Scientist: The target is an AlpA family transcriptional regulator from Frankiaceae: MGIPKLWTSKDVAGRLKVSSERVRQLSHRDDFPEPVGEVGHIRVWAENDVEEWIAKNRPDKADG

The starting antibody Fv, numbered sequentially along each chain, is: VH: QVQLVESGGGVVQPGRSLRLSCAASGFTVSDYTMHWVRQAPGKGLEWVALILPFGNSAYYADSVKGRFTISRDNSKNTVYLQVNTLRAEDTALYYCARALQDPDRLDLANLDYWGQGTLVTVSS VL: QSVLTQPPSVSAAPGQMVTISCSGSSSNIGSHEVSWYQHLPGTAPKLLIYDNNKRPSGIPDRFSGSKSGTSVTLGITGLQTGDEADYYCGTLDYGISEIVFGGGTKLTVL

This is the structural model for those sequences.
């Protein structure tokens, strides 16, 4: 697998146009993607995992 | 002071394997994204692999997928590259490098410290 | 062929200024910040510039970087003979999902 584009909670918040607190809540859901790693206590996700989750769970935001 | 020292290179026949090591000092290797980058004789730099801090997620150049494995041993503060099924085109000086860490975002591609490299020569 | 294109060589006299270009595409330089490396023969590569135009501690301000569209430029002023080296641009390419480097530029100080 090649290097994915990596997102922090801040990047996810920007993509969903929600607060960082809302992303923190989403990140604890069982269906939300697992982080691919952590750097300095910052969890990171693969962009494609988050976009796939958005397509399934928030189709109103999927074209961004 | 940050230092990276690679070892484990040598002259081998095609199809053989080596394990390259990168001993780190002056920082904790598990806190950083670590890379291998190689340079074939007379050629430029070619990225080979990286391993993320925590979780051990690893990513590879298409040219080495399925043949090379990056790993780390936190107790020895050391990164490894297992290089299997070696080909003539794998002949290169192999560098270990550390990604610069930004407190505000993950940064994978800014390689702030490099070792001096270990030479792998694949020859029949 | 390198994904990022650099001139193979550049040269200038001591005290002069030189620029080194690095051209890419929307999937790499157009989408991700670029770093520059200095590689003196027989030594480890050294980070000169990161995030297009930032200098790590210890890099003098006569080294500079800039980005325009899908190209970046390394500038070196006040050339010294110790600047003779190979110079590489590097970035993440989201199209092939790899870190990519330019082919390198050999700087000769005449």
């Amino acid at each position: 697998m090649g290097i994915p584009k990596l997102w922090t909670s801040k990047d996810v918040a920007g993509r969903l146009k929600v607060s960082s607190e809302r992303v923190r809540q989403l990140s604890h859901r069982d269906d939300f993607p697992e982080p691919v790693g952590e750097v300095g206590h910052i969890r990171v996700w693969a962009e494609n995992d988050v976009e796939e989750w958005i397509a399934k769970n928030r189709p109103d935001k999927a074209d961004g | 002071q940050v230092q990276l020292v690679e070892s484990g290179g040598g002259v081998v026949q095609p199809g053989r394997s080596l394990r390259l090591s990168c001993a780190a000092s002056g920082f904790t290797v598990s806190d950083y994204t670590m890379h291998w980058v190689r340079q074939a004789p007379g050629k430029g730099l070619e990225w080979v692999a990286l391993i993320l801090p925590f979780g051990n997620s690893a990513y590879y150049a298409d040219s080495v997928k399925g043949r090379f494995t990056i790993s780390r041993d936190n107790s020895k503060n050391t990164v490894y590259l297992q290089v299997n099924t070696l080909r003539a085109e794998d002949t290169a000086l192999y560098y270990c490098a550390r990604a610069l860490q930004d407190p505000d975002r993950l940064d994978l591609a800014n390689l702030d410290y490099w070792g001096q490299g270990t030479l792998v020569t694949v020859s029949s | 062929q390198s994904v990022l294109t650099q001139p193979p060589s550049v040269s200038a006299a001591p005290g002069q200024m030189v620029t080194i270009s690095c051209s890419g595409s929307s999937s790499n330089i157009g989408s991700h910040e670029v770093s520059w490396y200095q590689h003196l023969p027989g030594t480890a590569p050294k980070l000169l510039i990161y995030d297009n135009n930032k200098r790590p501690s210890g890099i003098p301000d006569r080294f500079s970087g800039s980005k325009s569209g899908t190209s970046v430029t390394l500038g070196i002023t006040g050339l010294q003979t110790g600047d003779e080296a190979d110079y590489y641009c590097g970035t993440l390419d989201y199209g092939i999902s790899e870190i990519v480097f330019g082919g390198g530029t050999k700087l000769t100080v005449l």

Colleague: All structures and binding effects here are computed by a model rather than measured.

Scientist: What does the first step, heavy L50Q+R105E, do?

Colleague: Heavy L50 grazes target I3, and heavy R105 grazes target T8. The pair is predicted to be deleterious. No reliable pose emerges, so the contacts cannot explain why.

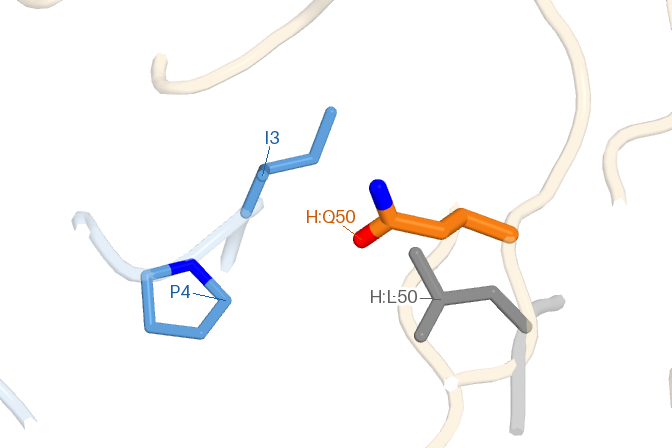
Heavy L50Q is shown near target I3 and P4, with the old side chain gray, the new one orange and target residues blue. In every panel, a dashed line is a polar contact in that particular model; some don't hold up in repeat predictions, and the text doesn't count them.

Scientist: And heavy F54Q+Y59T?

Colleague: In CDR-H2, F54 rests against target E38, while Y59 covers target G2, I3 and P4. The variant is a much poorer predicted binder, with no convincing pose. Smaller polar side chains probably cannot replace the rings' broad packing surfaces.

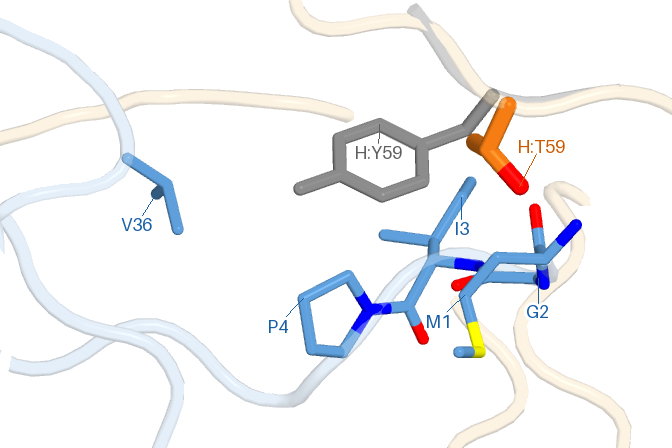
Heavy Y59T is overlaid on the parent's pose beside target G2, I3 and P4.

Scientist: What about heavy L50F+Y59R?

Colleague: Both original residues meet target I3, the leucine only lightly. This is expected to be a weaker binder. Its placement is uncertain, but extra bulk or charge may suit that hydrophobic spot poorly.

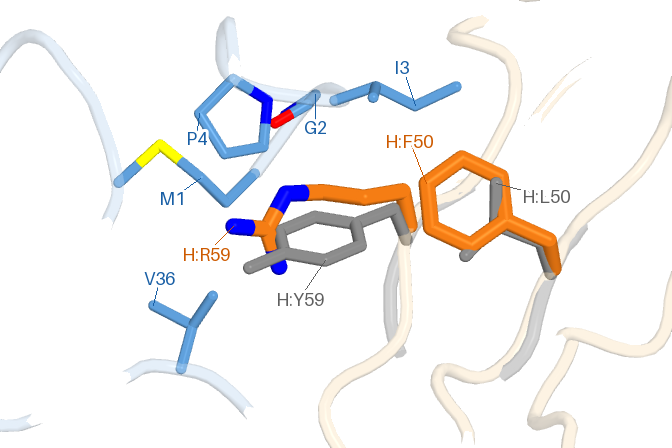
Heavy L50F+Y59R is overlaid on the parent's pose near target G2, I3 and P4.

Scientist: How does heavy L50W+L108D fare?

Colleague: Heavy L50 brushes target I3, and L108 in CDR-H3 lies against target I3 and L6. The step is predicted to be strongly deleterious and yields no dependable pose. Burying a carboxylate there is probably costly, and tryptophan may crowd the site.

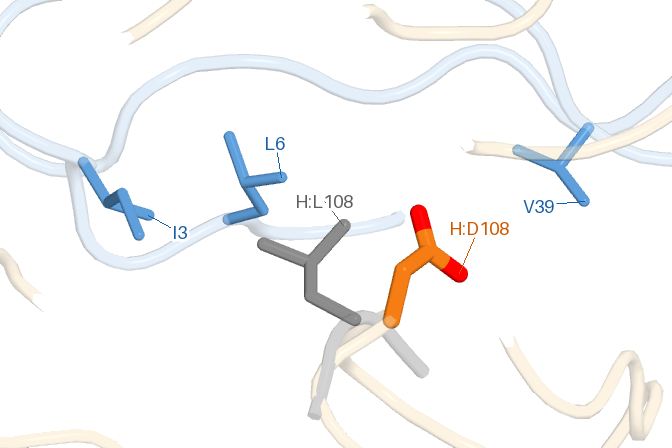
Heavy L108D is overlaid on the parent's pose among target I3, L6 and V39.

Scientist: And light S97L+I99V?

Colleague: In CDR-L3, S97 skims target G2 and I3, while I99 has no persistent contact. This is expected to be a much weaker binder, and its pose is unresolved. Leucine might not fit so near the target's N-terminus, though valine could also contribute.

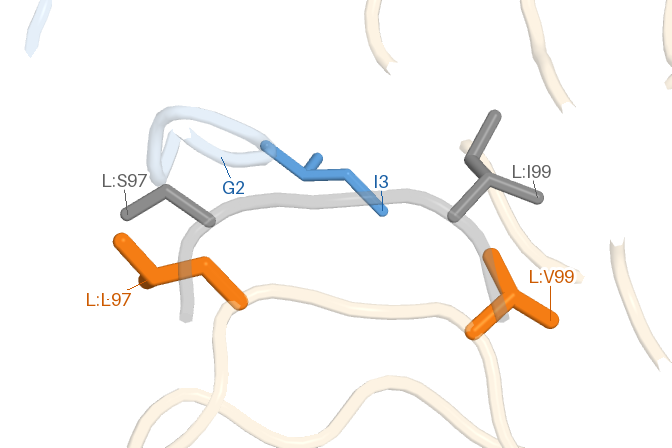
Light S97L+I99V appears beside target G2 and I3.

Scientist: What happens with heavy L106F + light H32Y?

Colleague: L106 in CDR-H3 contacts target V39 and V44; H32 in CDR-L1 has no consistent partner. The pair is predicted to be beneficial, and this variant becomes the parent. Heavy F106 meets target L6 and V44, while light Y32 still lacks a partner. Heavy W47 loses target I3, and heavy L108 loses target L6. The ring plausibly suits this hydrophobic patch, but neither replacement can be credited alone.

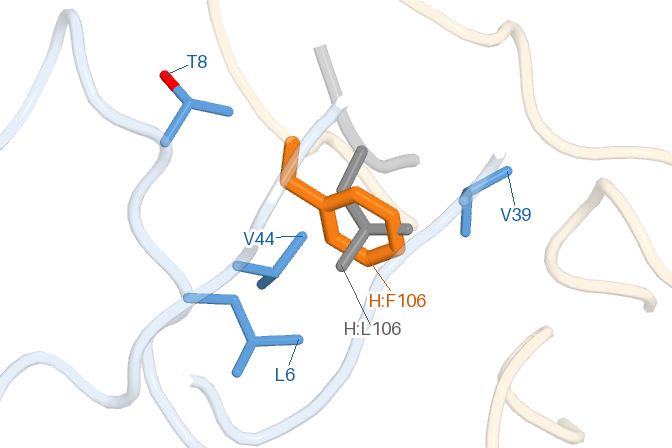
Heavy L106F is shown with target L6, T8, V39 and V44.

Scientist: From that parent, what about heavy D104T + light Y94K?

Colleague: D104 in CDR-H3 has a backbone hydrogen bond to target T8, plus packing and a salt bridge with target K10. Light Y94 leans on target K5. The result is a poorer predicted binder. Threonine keeps everything but the salt bridge, and light K94 disengages, perhaps repelled by target K5. These losses apparently outweigh added packing of heavy W47 and L50 against target I3.

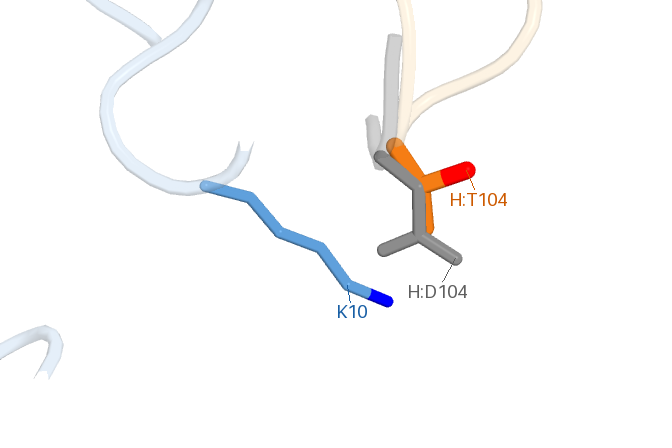
Heavy D104T appears beside target K10.

Scientist: And heavy P53K+D104Y?

Colleague: P53 in CDR-H2 sits against target V39, and heavy D104 pairs with target K10. This step is predicted to be strongly deleterious. No trustworthy pose results, but losing proline's rigidity or aspartate's charge could be responsible.

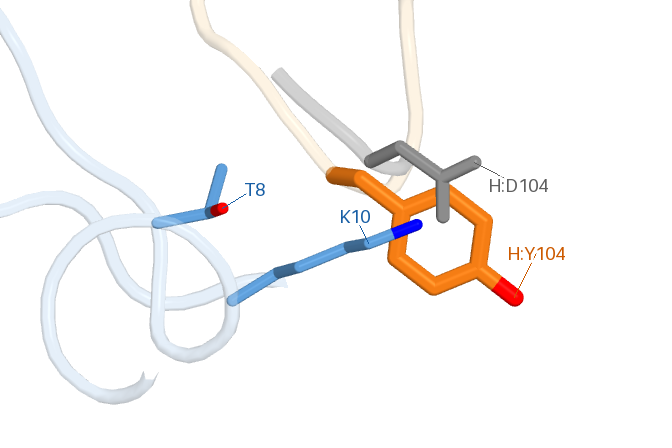
Heavy D104Y is overlaid on the parent's pose near target T8 and K10.

Scientist: What does heavy D31K+F54Y do?

Colleague: D31 in CDR-H1 grazes target V39, while heavy F54 now spans target V36, G37, V39 and V44. The variant is expected to be a weaker binder. The pose shifts, leaving heavy Y54 against target E38 and heavy K31 without steady contact. Heavy W47 and L50 gain target I3, and heavy L52 gains target V36, but heavy P53 loses target V39 and heavy D104 loses target K10. The added hydroxyl may be unwelcome among valines, though the lysine could also matter.

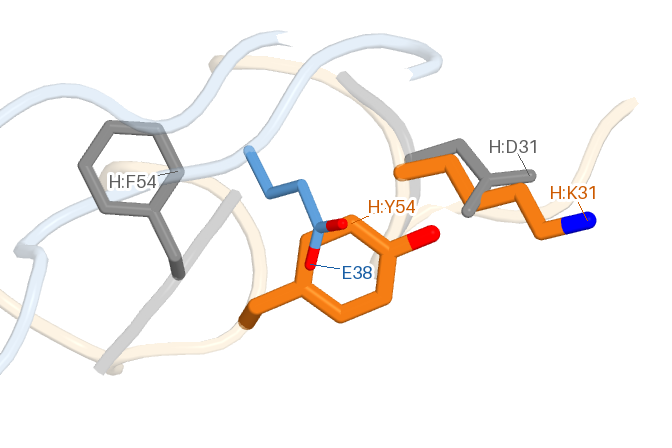
Heavy D31K+F54Y is shown beside target E38, with the parent overlaid on the new pose.

Scientist: How about heavy N56G + light L92Y?

Colleague: N56 in CDR-H2 has no stable contact, and L92 in CDR-L3 touches target I3. This is a better predicted binder and becomes the parent. Light Y92 keeps that packing and adds hydrogen bonds to the backbone of target I3, P4 and K5, a likely source of the gain. Heavy G56 brushes target V36 and G37. As the pose shifts, heavy W47 and L50 engage target I3 and heavy L52 reaches target V36, while heavy F54 leaves target V36, G37 and V39.

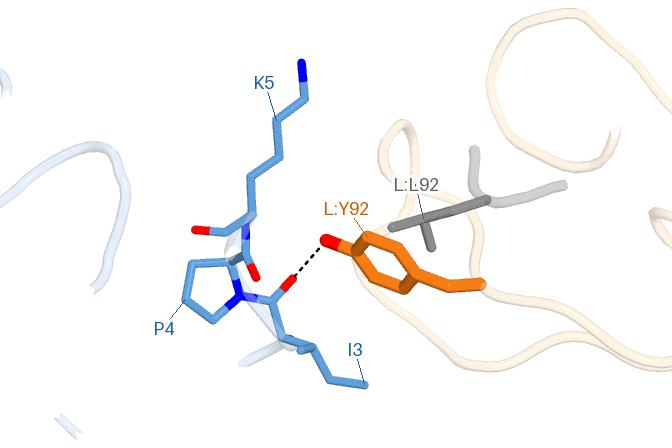
Light L92Y appears alongside target I3, P4 and K5.

Scientist: And heavy T33P+L52K?

Colleague: T33 in CDR-H1 makes no regular contact; L52 in CDR-H2 covers target V36 and G37. The pair is predicted to be highly deleterious, with no credible pose. Lysine may bring charge onto a nonpolar surface, or proline may distort its loop.

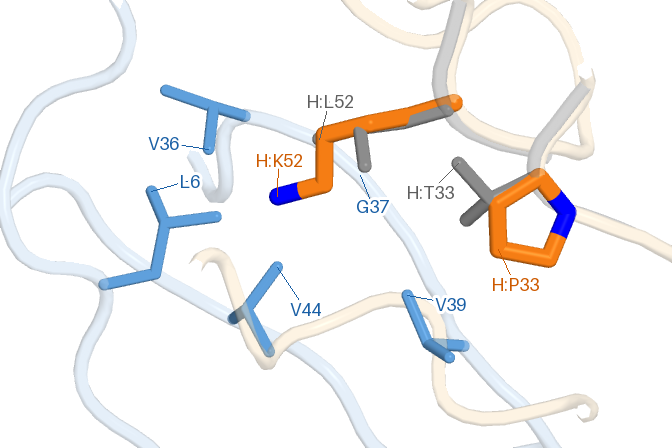
Heavy T33P+L52K is overlaid on the parent's pose near target L6, V36, G37 and V39.

Scientist: What about heavy G55V + light Y32M?

Colleague: G55 in CDR-H2 has no lasting contact, and light Y32 just reaches target K5. The step is predicted to be neutral, so the parent stays. Methionine keeps that glancing contact, and heavy V55 meets target V36 and G37. Heavy L52 gains target L6, while target E38 gains packing from heavy F54 and a backbone hydrogen bond with heavy P53. Why these additions bring no benefit is unclear.

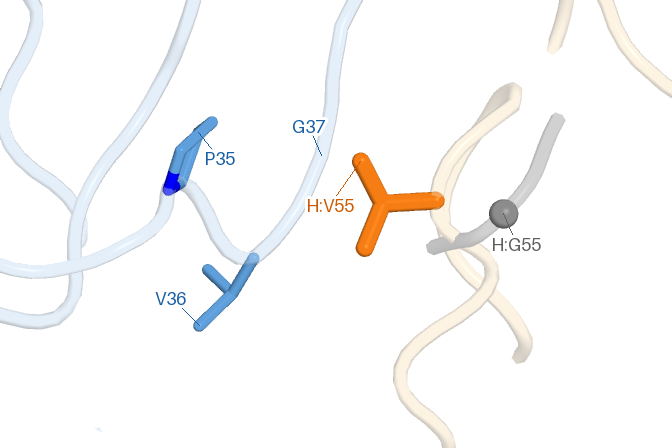
Heavy G55V is shown beside target P35, V36 and G37.

Scientist: And heavy F106R + light E98M?

Colleague: Heavy F106 nestles among target L6, V39 and V44, while E98 in CDR-L3 skims target I3. This is a poorer predicted binder. Methionine's contact is equally faint, and arginine trades the hydrophobic patch for a salt bridge with target D11, probably an unfavorable exchange. Heavy L52 gains target L6, but heavy P53 loses target V39.

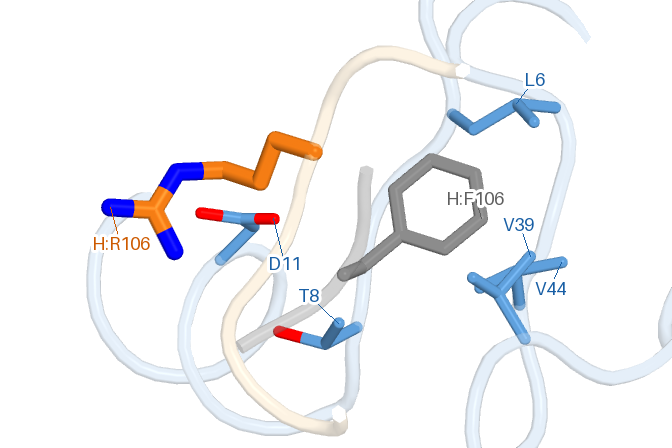
Heavy F106R appears with target L6, D11, V39 and V44.

Scientist: What comes of heavy L50W+G56D?

Colleague: Heavy L50 now presses against target I3, and heavy G56 lightly meets target V36 and G37. The variant is expected to be a far weaker binder and cannot be placed reliably. Tryptophan may again be too bulky, and aspartate may not fit where glycine approaches the target strand.

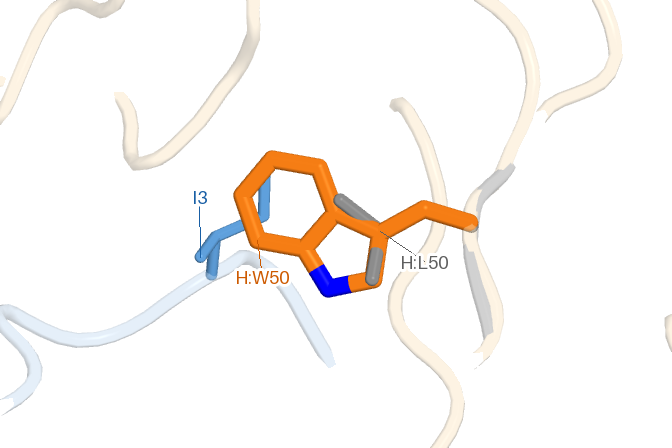
Heavy L50W is overlaid on the parent's pose beside target I3.

Scientist: How does heavy S57K+F106L fare?

Colleague: S57 in CDR-H2 shares a backbone hydrogen bond with target V36, and heavy F106 occupies the hydrophobic patch. The pair is predicted to be neutral and is not kept. Lysine retains the bond and adds packing against target V36, while leucine reaches the same residues as the ring. Either hydrophobic side chain seems adequate, unless opposing effects cancel.

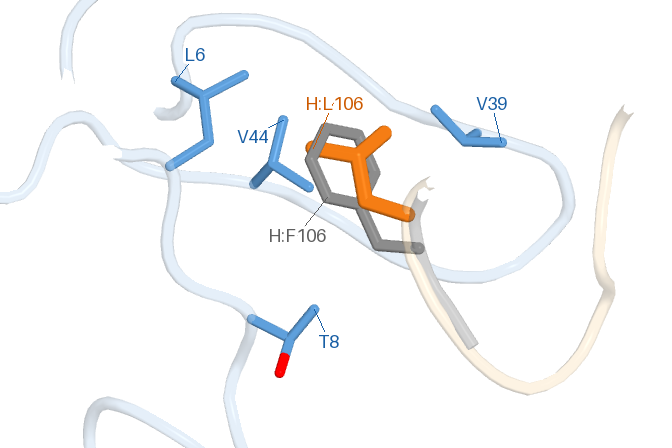
Heavy F106L is shown among target L6, T8, V39 and V44.

Scientist: And heavy F106L + light Y92L?

Colleague: Heavy F106 covers target L6, V39 and V44, and light Y92 hydrogen-bonds to the backbone of target I3, P4 and K5. The step is predicted to be deleterious. Both leucines preserve the packing, and heavy K65 gains target M1, but the tyrosine's hydrogen bonds vanish. Since heavy F106L is tolerated in the previous step, those bonds are the likelier loss.

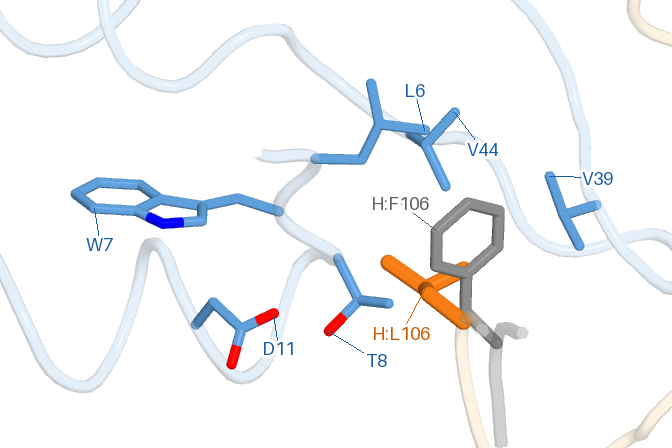
Heavy F106L appears with target L6, W7, V39 and V44.

Scientist: What about heavy P53L+F106L?

Colleague: Both original residues touch target V39, with heavy F106 also on target L6 and V44. This is a much poorer predicted binder. The pose shifts and heavy L53 meets target E38 instead, while heavy L106 keeps the ring's partners. That suggests proline helps hold CDR-H2 in shape against the strand.

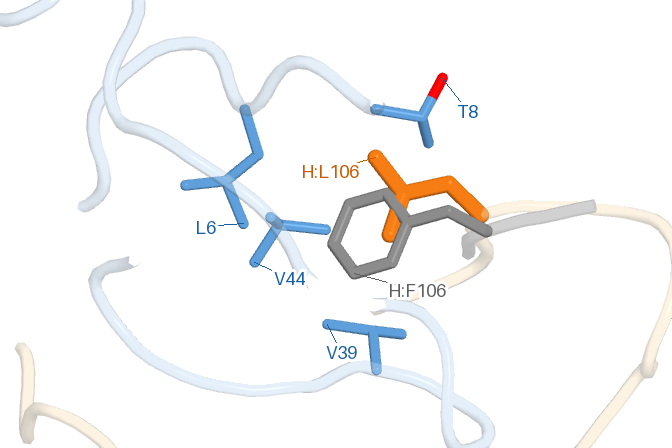
Heavy F106L is shown near target L6, T8, V39 and V44.

Scientist: And heavy L52F+S57K?

Colleague: Heavy L52 lies over target V36 and G37, and heavy S57 bonds to the backbone of target V36. The pair is predicted to be beneficial and is kept. Heavy F52 holds the old contacts and extends to target L6 and V39, while heavy K57 retains the bond and leans on target V36. Heavy L108 moves from target L6 to I3. The larger ring probably fills the hydrophobic surface better, though lysine may contribute.

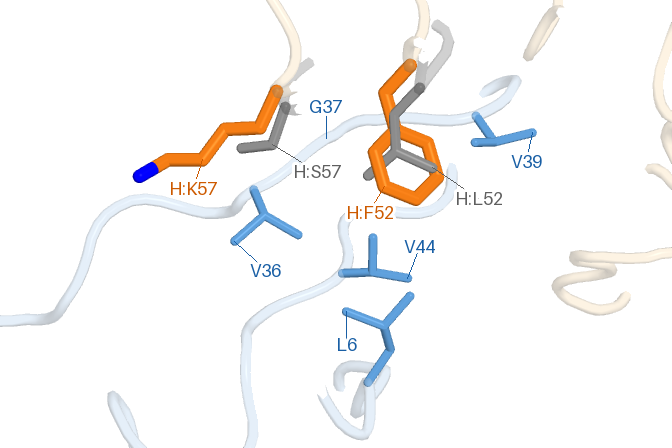
Heavy L52F+S57K appears with target L6, V36, G37 and V39.

Scientist: Which design is best overall?

Colleague: The one carrying heavy L52F+N56G+S57K+L106F and light H32Y+L92Y. It is a far better predicted binder than the start, with moderate confidence in its modelled interface. Its sequence is: VH: QVQLVESGGGVVQPGRSLRLSCAASGFTVSDYTMHWVRQAPGKGLEWVALIFPFGGKAYYADSVKGRFTISRDNSKNTVYLQVNTLRAEDTALYYCARALQDPDRFDLANLDYWGQGTLVTVSS VL: QSVLTQPPSVSAAPGQMVTISCSGSSSNIGSYEVSWYQHLPGTAPKLLIYDNNKRPSGIPDRFSGSKSGTSVTLGITGLQTGDEADYYCGTYDYGISEIVFGGGTKLTVL

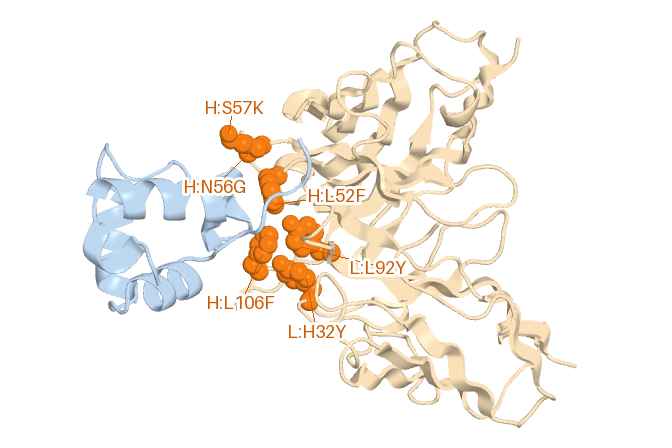
The final complex shows the target in pale blue and the binder in pale orange, with side chains that differ from the start as orange spheres.

Scientist: So what does this target want from a binder?

Colleague: The predictions favor gripping two neighboring surfaces. At the N-terminus, target I3 is surrounded by hydrophobic and aromatic side chains: heavy W47, L50, Y59 and L108, and light Y92 and I99. Tyrosine at light 92 and a small serine at light 97 also hydrogen-bond to the target backbone, while light Y94 rests on target K5.

On the patch formed by target L6, V36, V39 and V44, they favor phenylalanine at heavy 52, proline at heavy 53, and phenylalanine or perhaps leucine at heavy 106, with heavy 57 pairing with the strand's backbone.

Because the replacements come in pairs, individual blame is tentative. Still, the predictions disfavor charge at heavy 52, 53, 59, 106 and 108, extra bulk at heavy 50 or light 97, and giving up hydrophobic packing for a salt bridge.